Point mutations in a minibinder against a PilZ domain-containing protein

The target was a PilZ domain-containing protein from Nitrospirota.

Target sequence: MKNQRKHERVHVQFRSHFSMKGKMLAGDGDLTDLSPGGCRILSPVQVLVGAEVELCIFPGDSANPILIDGATVRWCRPNEFGLSFTKIRVPVQRQLTDVWRKLAKPA

Starting binder sequence: MPARSKVEGERLADGRVRVEISREIADEFVAELRKYFRVERSGDTVVLDARGMSDEEVRRARRDAYIAMLILRMAQ

Predicted complex (target, then binder):
């Protein structure tokens, strides 16, 4: 029961900052769906599928931002886009999974 | 969407970086940016003295300034 291999998305509303690698473009948006491997960002910034970004997630109450070195745009729509996390350091992956696990399994 | 911003950037021919910052966060964000750059501001347009800095160094400094701004806003 406690061995979780399933990565369901959790509905959240976290602040986020992203910047395009190799370009000067950056922006912020609301992060609304979170899993250990990806998320959805609500933002008016226009992105292209396949673009790579650096992502910072602000979970709020913990005050510890989560810095993801690389995420790839998998889909985009007006005012929203989806990311998969493609370059993440092991301690940061643990940090992210801990935040997700606490929200996915309220007592 | 009052807290959201679109922060675009362009490296100028002289090596300075021009950014567009939404008015909702501009005062707080510029205050944090001044820890890393000399900053000239005209309305929504901000010019960072990034001469001698690579694009990656500028990106990291802008990120760190943005993080600091959000931490301060959340603390209030």
């Amino acid at each position: 029961m406690k061995n979780q291999r399933k990565h369901e998305r959790v509905h959240v509303q976290f602040r986020s900052h992203f910047s395009m690698k190799g370009k000067m473009l950056a922006g912020d948006g609301d992060l609304t769906d979170l899993s250990p491997g990806g998320c959805r960002i609500l933002s008016p910034v226009q992105v292209l599928v396949g673009a790579e970004v650096e992502l910072c997630i602000f979970p709020g109450d913990s005050a510890n931002p989560i810095l993801i070195d690389g995420a790839t745009v998998r889909w985009c729509r007006p005012n929203e886009f989806g990311l998969s996390f493609t370059k993440i350091r092991v301690p940061v992956q643990r940090q992210l999974t801990d935040v997700w696990r606490k929200l996915a399994k309220p007592a | 969407m009052p807290a959201r911003s679109k922060v675009e950037g362009e490296r100028l021919a002289d090596g300075r970086v021009r950014v567009e910052i939404s008015r909702e966060i501009a005062d707080e964000f510029v205050a944090e940016l001044r820890k890393y750059f000399r900053v000239e501001r005209s309305g929504d347009t901000v010019v960072l003295d990034a001469r001698g800095m690579s694009d990656e160094e500028v990106r990291r400094a802008r990120r760190d300034a943005y993080i600091a701004m959000l931490i301060l806003r959340m603390a209030q």

All structures and binding outcomes described here were computed rather than measured.

Round 1. The mutation R4H, in a loop near the binder's N terminus, left predicted binding about the same. Binder Arg4 had only grazed target Asp28, Gly29 and Pro44, whereas histidine lay against target Gly29 and Asp30 and hydrogen-bonded to the latter. Elsewhere, binder Arg73 came close to target Arg15, and repulsion between these positive charges may have offset the gain. The starting design remained the running best.

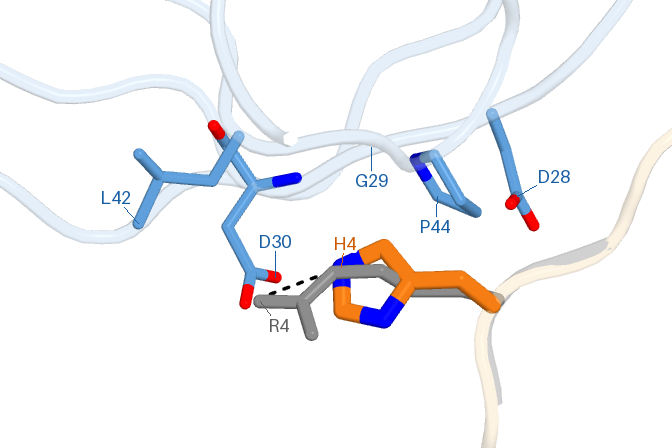
R4H, with the old side chain in gray, the new one in orange, and target residues including Asp28, Gly29 and Asp30 in blue. Throughout, dashed lines are the polar contacts of just the one model drawn; some don't hold up in repeat predictions, and the text doesn't count them.

Round 2. M74V, near the end of the binder's second helix, was expected to make little difference to affinity. The methionine had rested on target Phe58, while the shorter valine found no lasting partner. The binder shifted, bringing its Arg59 against target Lys21 and drawing its Val7 out of its packing with target Ala26. This rearrangement may have compensated for the loss at Phe58. The mutation was not kept.

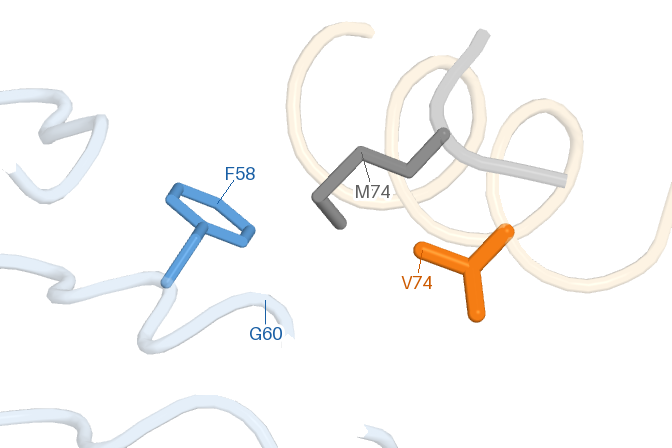
M74V beside target Phe58 and Gly60.

Round 3. Y66H, in the second helix, was predicted to boost binding greatly. The tyrosine had packed against target His17 and Asp28 and hydrogen-bonded to Asp28. Histidine hydrogen-bonded to both residues and lay against target His17 and Gly27. Binder Arg4, Ile67 and Leu70 also gained packing with target Leu42, His17 and Asp28, respectively, although that between binder Val7 and target Ala26 was lost. The smaller ring, with two nitrogens available for hydrogen bonding, probably bridged the polar pair while letting its neighbors settle closer. This variant became the running best.

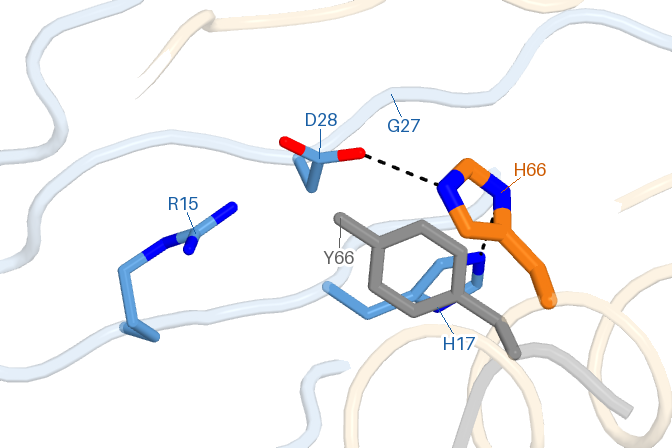
Y66H with target Arg15, His17, Gly27 and Asp28.

Round 4. The calculation strongly disfavored K6S, in the binder's first strand. The lysine had lain against target Leu25 and Val45, but serine only brushed target Ala26, Gly27 and Val45. Binder Arg62 also stopped packing against target Met24. Lysine carries its charge on a long hydrocarbon stem, which likely covered a nonpolar patch that serine was too short to reach. Lysine was retained.

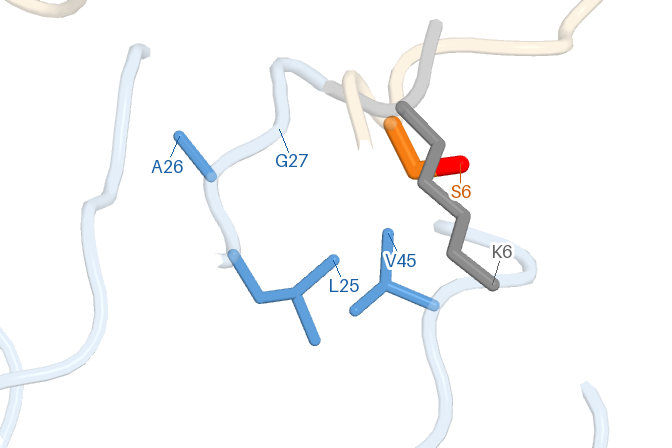
K6S near target Leu25, Ala26, Gly27 and Val45.

Round 5. L70A, in the second helix, was expected to reduce affinity sharply. Binder Leu70 had contacted target Asp28 and Phe58, and with alanine in its place the binder could not be positioned reliably on the target. The new contacts were therefore unknown, but a methyl group would plausibly leave a gap beside the aromatic ring. The running best was unchanged.

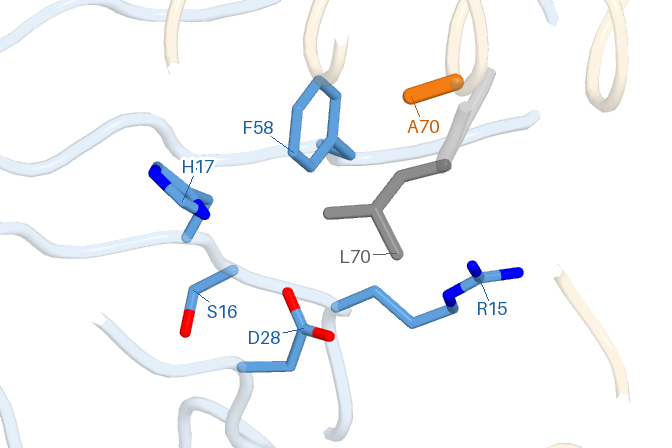
L70A with target residues including His17, Asp28 and Phe58.

Round 6. L70D, at the same position, was predicted to diminish binding severely. Again, no dependable model of the complex emerged. Aspartate would remove the leucine's nonpolar contact with target Phe58 and put a negative charge near target Asp28. Since uncharged alanine had also fared badly, lost hydrophobic bulk was the simplest shared explanation, with repulsion a possible added cost. Leucine stayed.

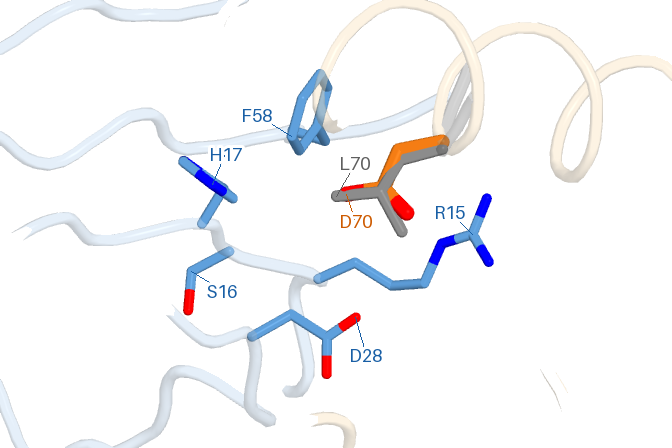
L70D alongside target Arg15, His17, Asp28 and Phe58.

Round 7. M74E was expected to hurt binding considerably. In the running best, binder Met74 lay against target Arg15 and Phe58. Glutamate made only glancing contact with these residues and target Gly60, forming no salt bridge to the arginine. A new hydrogen bond from binder Arg4 to the backbone of target Leu42 did not make up the difference. Valine had been tolerated here, albeit before Y66H, so the penalty may have come from placing a charge beside the aromatic ring as well as from lost packing. The mutation was dropped.

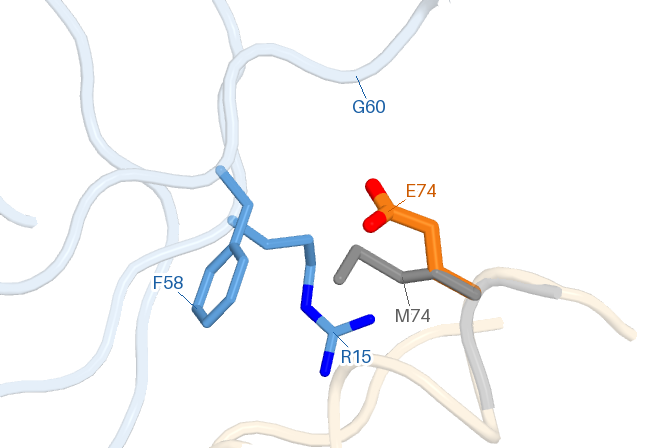
M74E near target Arg15, Phe58 and Gly60.

Round 8. A large reduction in affinity was expected for K6F. Phenylalanine gave up the lysine's packing with target Leu25 and Val45 and merely skimmed target Ala26, Gly27 and Val45. Hydrophobicity alone was apparently insufficient, perhaps because a rigid ring could not follow the surface as a flexible chain could. The running best stood.

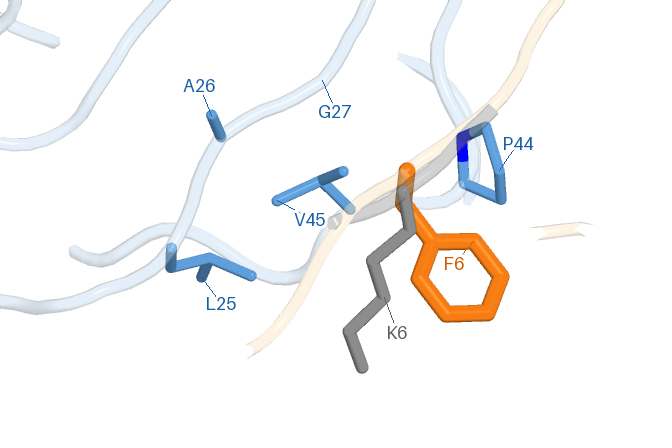
K6F with target residues including Leu25, Ala26 and Val45.

Round 9. R62K, in the second helix, was heavily disfavored by the calculation. The arginine had both packed against target Met24 and hydrogen-bonded to its backbone, whereas lysine scarcely reached it. Binder Leu70 gained contact with target His17, without rescuing the variant. Because the charge was conserved, the result pointed to the reach and hydrogen-bonding geometry of the flat guanidinium group. Arginine was kept.

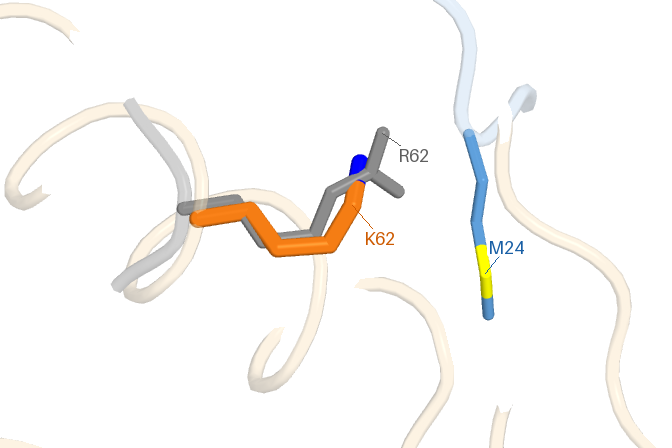
R62K beside target Met24.

Round 10. P2S, in the N-terminal loop, was expected to enhance affinity. Proline had made only faint contact with target Arg15, while serine settled against it, with no other change in contacts. Removing the proline ring may have freed the backbone to approach the target, as the serine itself showed no hydrogen bond across the interface. The running best now carried P2S+Y66H.

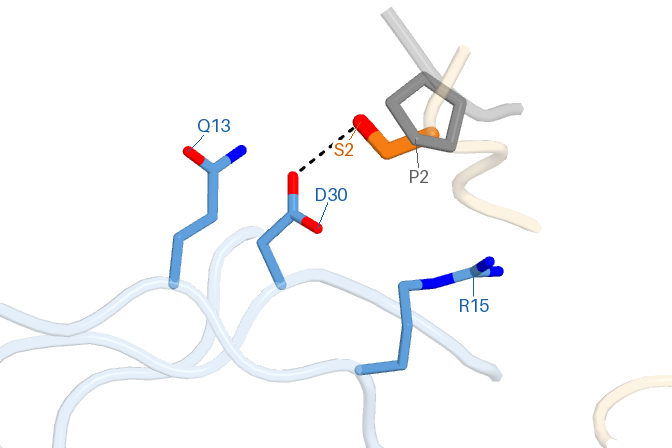
P2S with target Gln13, Arg15 and Asp30.

Round 11. R4S, in the same loop, was predicted to diminish binding substantially. In the running best, binder Arg4 packed against target Gly29 and Leu42 and formed a salt bridge with target Asp30. Serine kept only marginal contacts in that area, and binder Leu70 lost its packing with target Phe58. Histidine, tolerated in the starting design, had also engaged Asp30, suggesting that this position needed a side chain able to reach that carboxylate. Arginine remained.

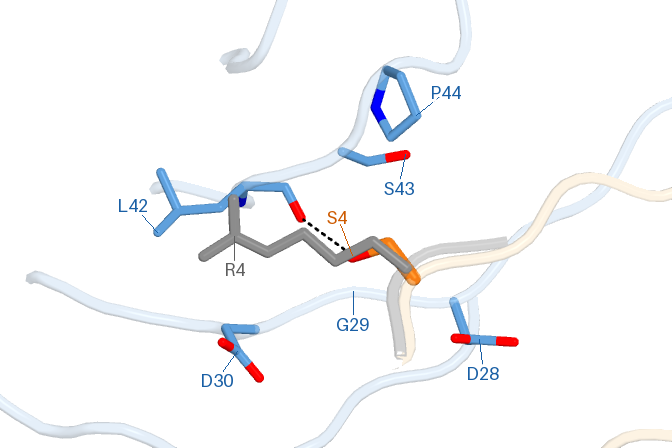
R4S near target residues including Gly29, Asp30 and Leu42.

Round 12. K6S, now made on the P2S+Y66H design, was again expected to hurt binding badly. The lysine's packing with target Leu25 and Val45 gave way to slight contact with target Ala26 and Val45. Binder Arg62 once more lost its packing against target Met24, and new packing between binder Arg59 and target Ser19 did not compensate. The altered N terminus had evidently not relieved the need for lysine, which was retained.

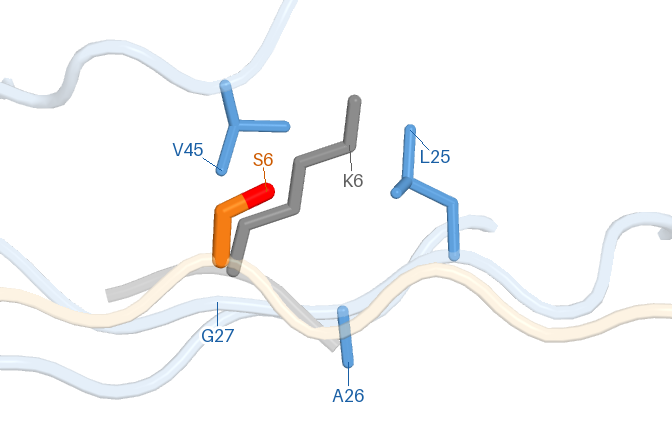
K6S alongside target Leu25, Ala26, Gly27 and Val45.

Round 13. The calculation strongly disfavored R63E, a charge reversal in the second helix. Binder Arg63 had rested on target His17 and formed a salt bridge with target Glu54. The variant yielded no trustworthy binding arrangement, so its contacts could not be assessed. Replacing an attraction to Glu54 with a repulsion was a likely cause. The mutation was discarded.

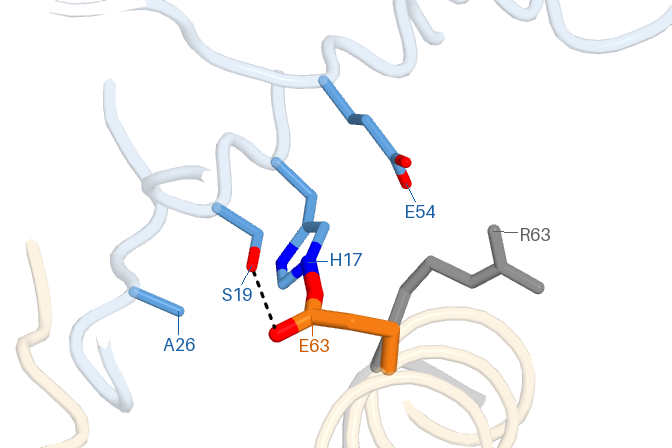
R63E with target His17, Ser19, Ala26 and Glu54.

Round 14. I71M, in the second helix, was expected to reduce affinity. Both side chains packed against target Phe58, and methionine also reached target Pro65, so the contacts did not explain the result. One possibility was that ordering the more flexible side chain cost more than the added contact returned. Isoleucine stayed in the running best.

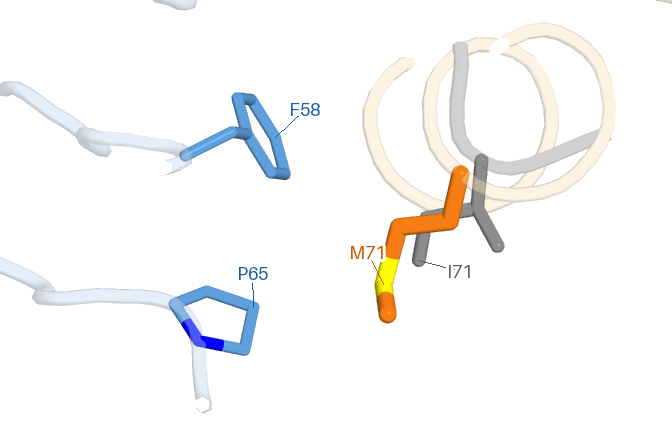
I71M beside target Phe58 and Pro65.

Round 15. V58G, early in the second helix, was predicted to diminish binding greatly. The valine had been part of a group of binder residues surrounding target Met24, and without it the binder's placement became uncertain. Glycine offers no side chain for packing and tends to destabilize helices, and either effect could have contributed. Valine was kept.

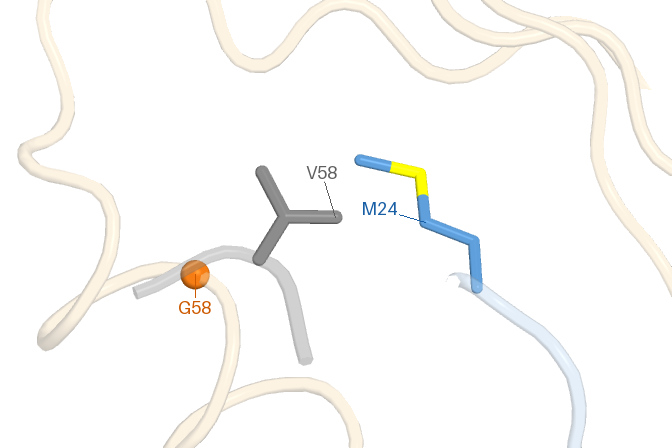
V58G near target Met24, with the variant laid onto the earlier design's pose.

Round 16. R62K, repeated with P2S present, was expected to reduce affinity steeply. Lysine again reproduced neither the arginine's packing against target Met24 nor its hydrogen bond to that backbone. Binder Leu70 gained contact with target His17 but lost target Phe58. In addition, binder Ala3 lost its backbone hydrogen bond to target Arg15, and binder Arg4 its packing with target Leu42. Weakening the hold on Met24 thus appeared to disturb distant parts of the interface. The running best was unchanged.

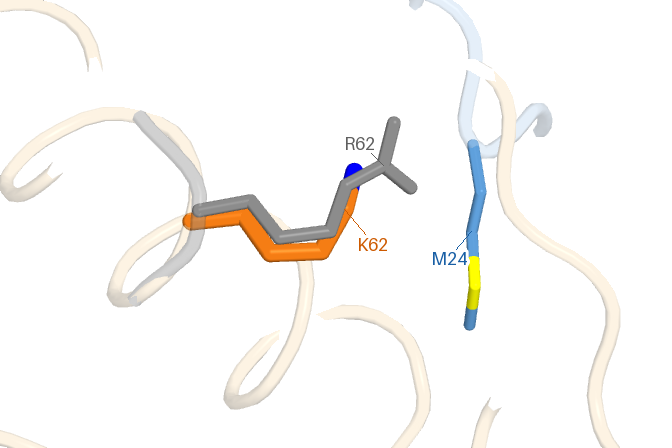
R62K shown with target Met24.

Round 17. K6W was expected to hurt binding by a wide margin. Despite its size, tryptophan only grazed target Ala26, Gly27 and Val45 and did not replace the lysine's packing with target Leu25 and Val45. Binder Leu70 also came away from target Phe58. As with phenylalanine, shape and flexibility seemed to matter more than nonpolar area. The mutation was not carried forward.

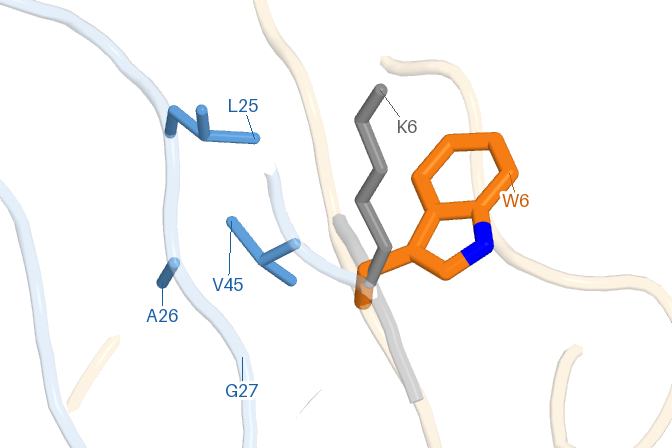
K6W near target Leu25, Ala26, Gly27 and Val45.

Round 18. H66K was strongly disfavored by the calculation. Lysine still packed against target His17 and formed a salt bridge with target Asp28, but the histidine's hydrogen-bonded link between them was gone. The binder moved, and its Glu56 hydrogen-bonded to the backbone of target Gly22 while its Arg59 and Ile71 gained packing with target Ser19 and Pro65, respectively. Meanwhile, binder Ala3 lost its hydrogen bond to target Arg15, and binder Arg4 lost its hold on target Asp30 and Leu42. A complementary charge apparently could not substitute for the fit of the compact ring, and histidine was retained.

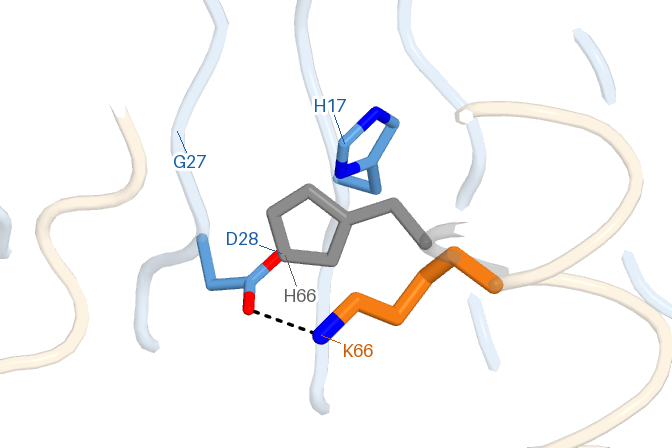
H66K with target His17, Gly27 and Asp28.

Round 19. K6F, made this time on the P2S+Y66H design, was predicted to diminish binding sharply. The lysine's packing with target Leu25 and Val45 was lost, and the ring only brushed target Ala26 and Gly27. The adjacent loop also loosened, with binder Ala3 losing its hydrogen bond to target Arg15 and binder Arg4 its contacts with target Asp30 and Leu42. A poor fit in the strand may have propagated toward the N terminus. The mutation was not kept.

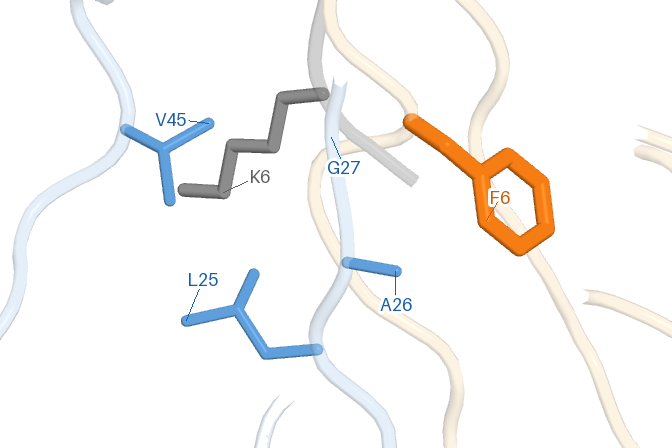
K6F alongside target Leu25, Ala26, Gly27 and Val45.

The best design overall was P2S+Y66H. It was strongly favored by the calculation over the starting design, and its interface was modelled with confidence.

Final binder sequence: MSARSKVEGERLADGRVRVEISREIADEFVAELRKYFRVERSGDTVVLDARGMSDEEVRRARRDAHIAMLILRMAQ

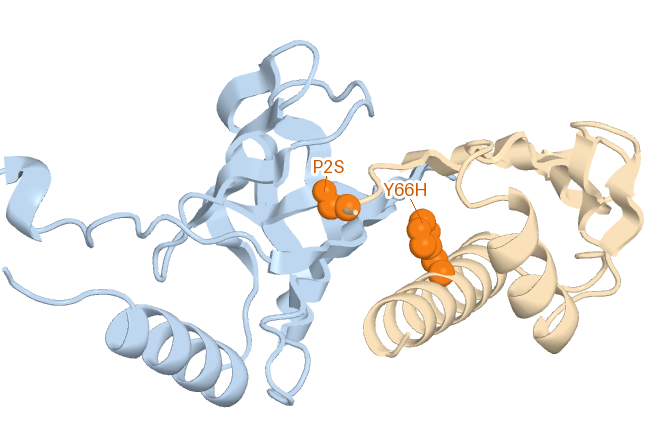
The whole final complex, with the target in pale blue, the binder in pale orange and the side chains changed by P2S+Y66H as orange spheres.

The predictions favored a binder that engaged this target with both a strand and a helix. Binder Ser5, Val7 and Gly9 paired backbone to backbone with target Asp28, Ala26 and Met24. Along that strand, binder position 6 favored long, flexible lysine against target Leu25 and Val45. In the preceding loop, serine was preferred to proline at position 2, beside target Arg15, and position 4 suited a side chain that could reach target Asp30.

On the helix, the largest predicted gain came from histidine at binder position 66, linking target His17 and Asp28. Binder Val58 and Arg62 supplied nonpolar packing and a backbone-directed hydrogen bond at target Met24, while binder Arg59 and Arg63 supplied positive charge for target Glu54. Binder Ile67, Leu70, Ile71 and Met74 formed a hydrophobic face against target Phe58. Of these helix residues, Arg59 and Ile67 were never mutated, so their roles rested on modelled contacts alone.

The predictions argued against acidic residues at binder positions 63, 70 and 74, very small side chains at 4, 6, 58 and 70, aromatic rings at 6, methionine at 71, and lysine at 62 or 66. Overall, they favored side chains whose length, shape and hydrogen-bonding geometry matched the local surface over those offering only a suitable charge or greater nonpolar bulk.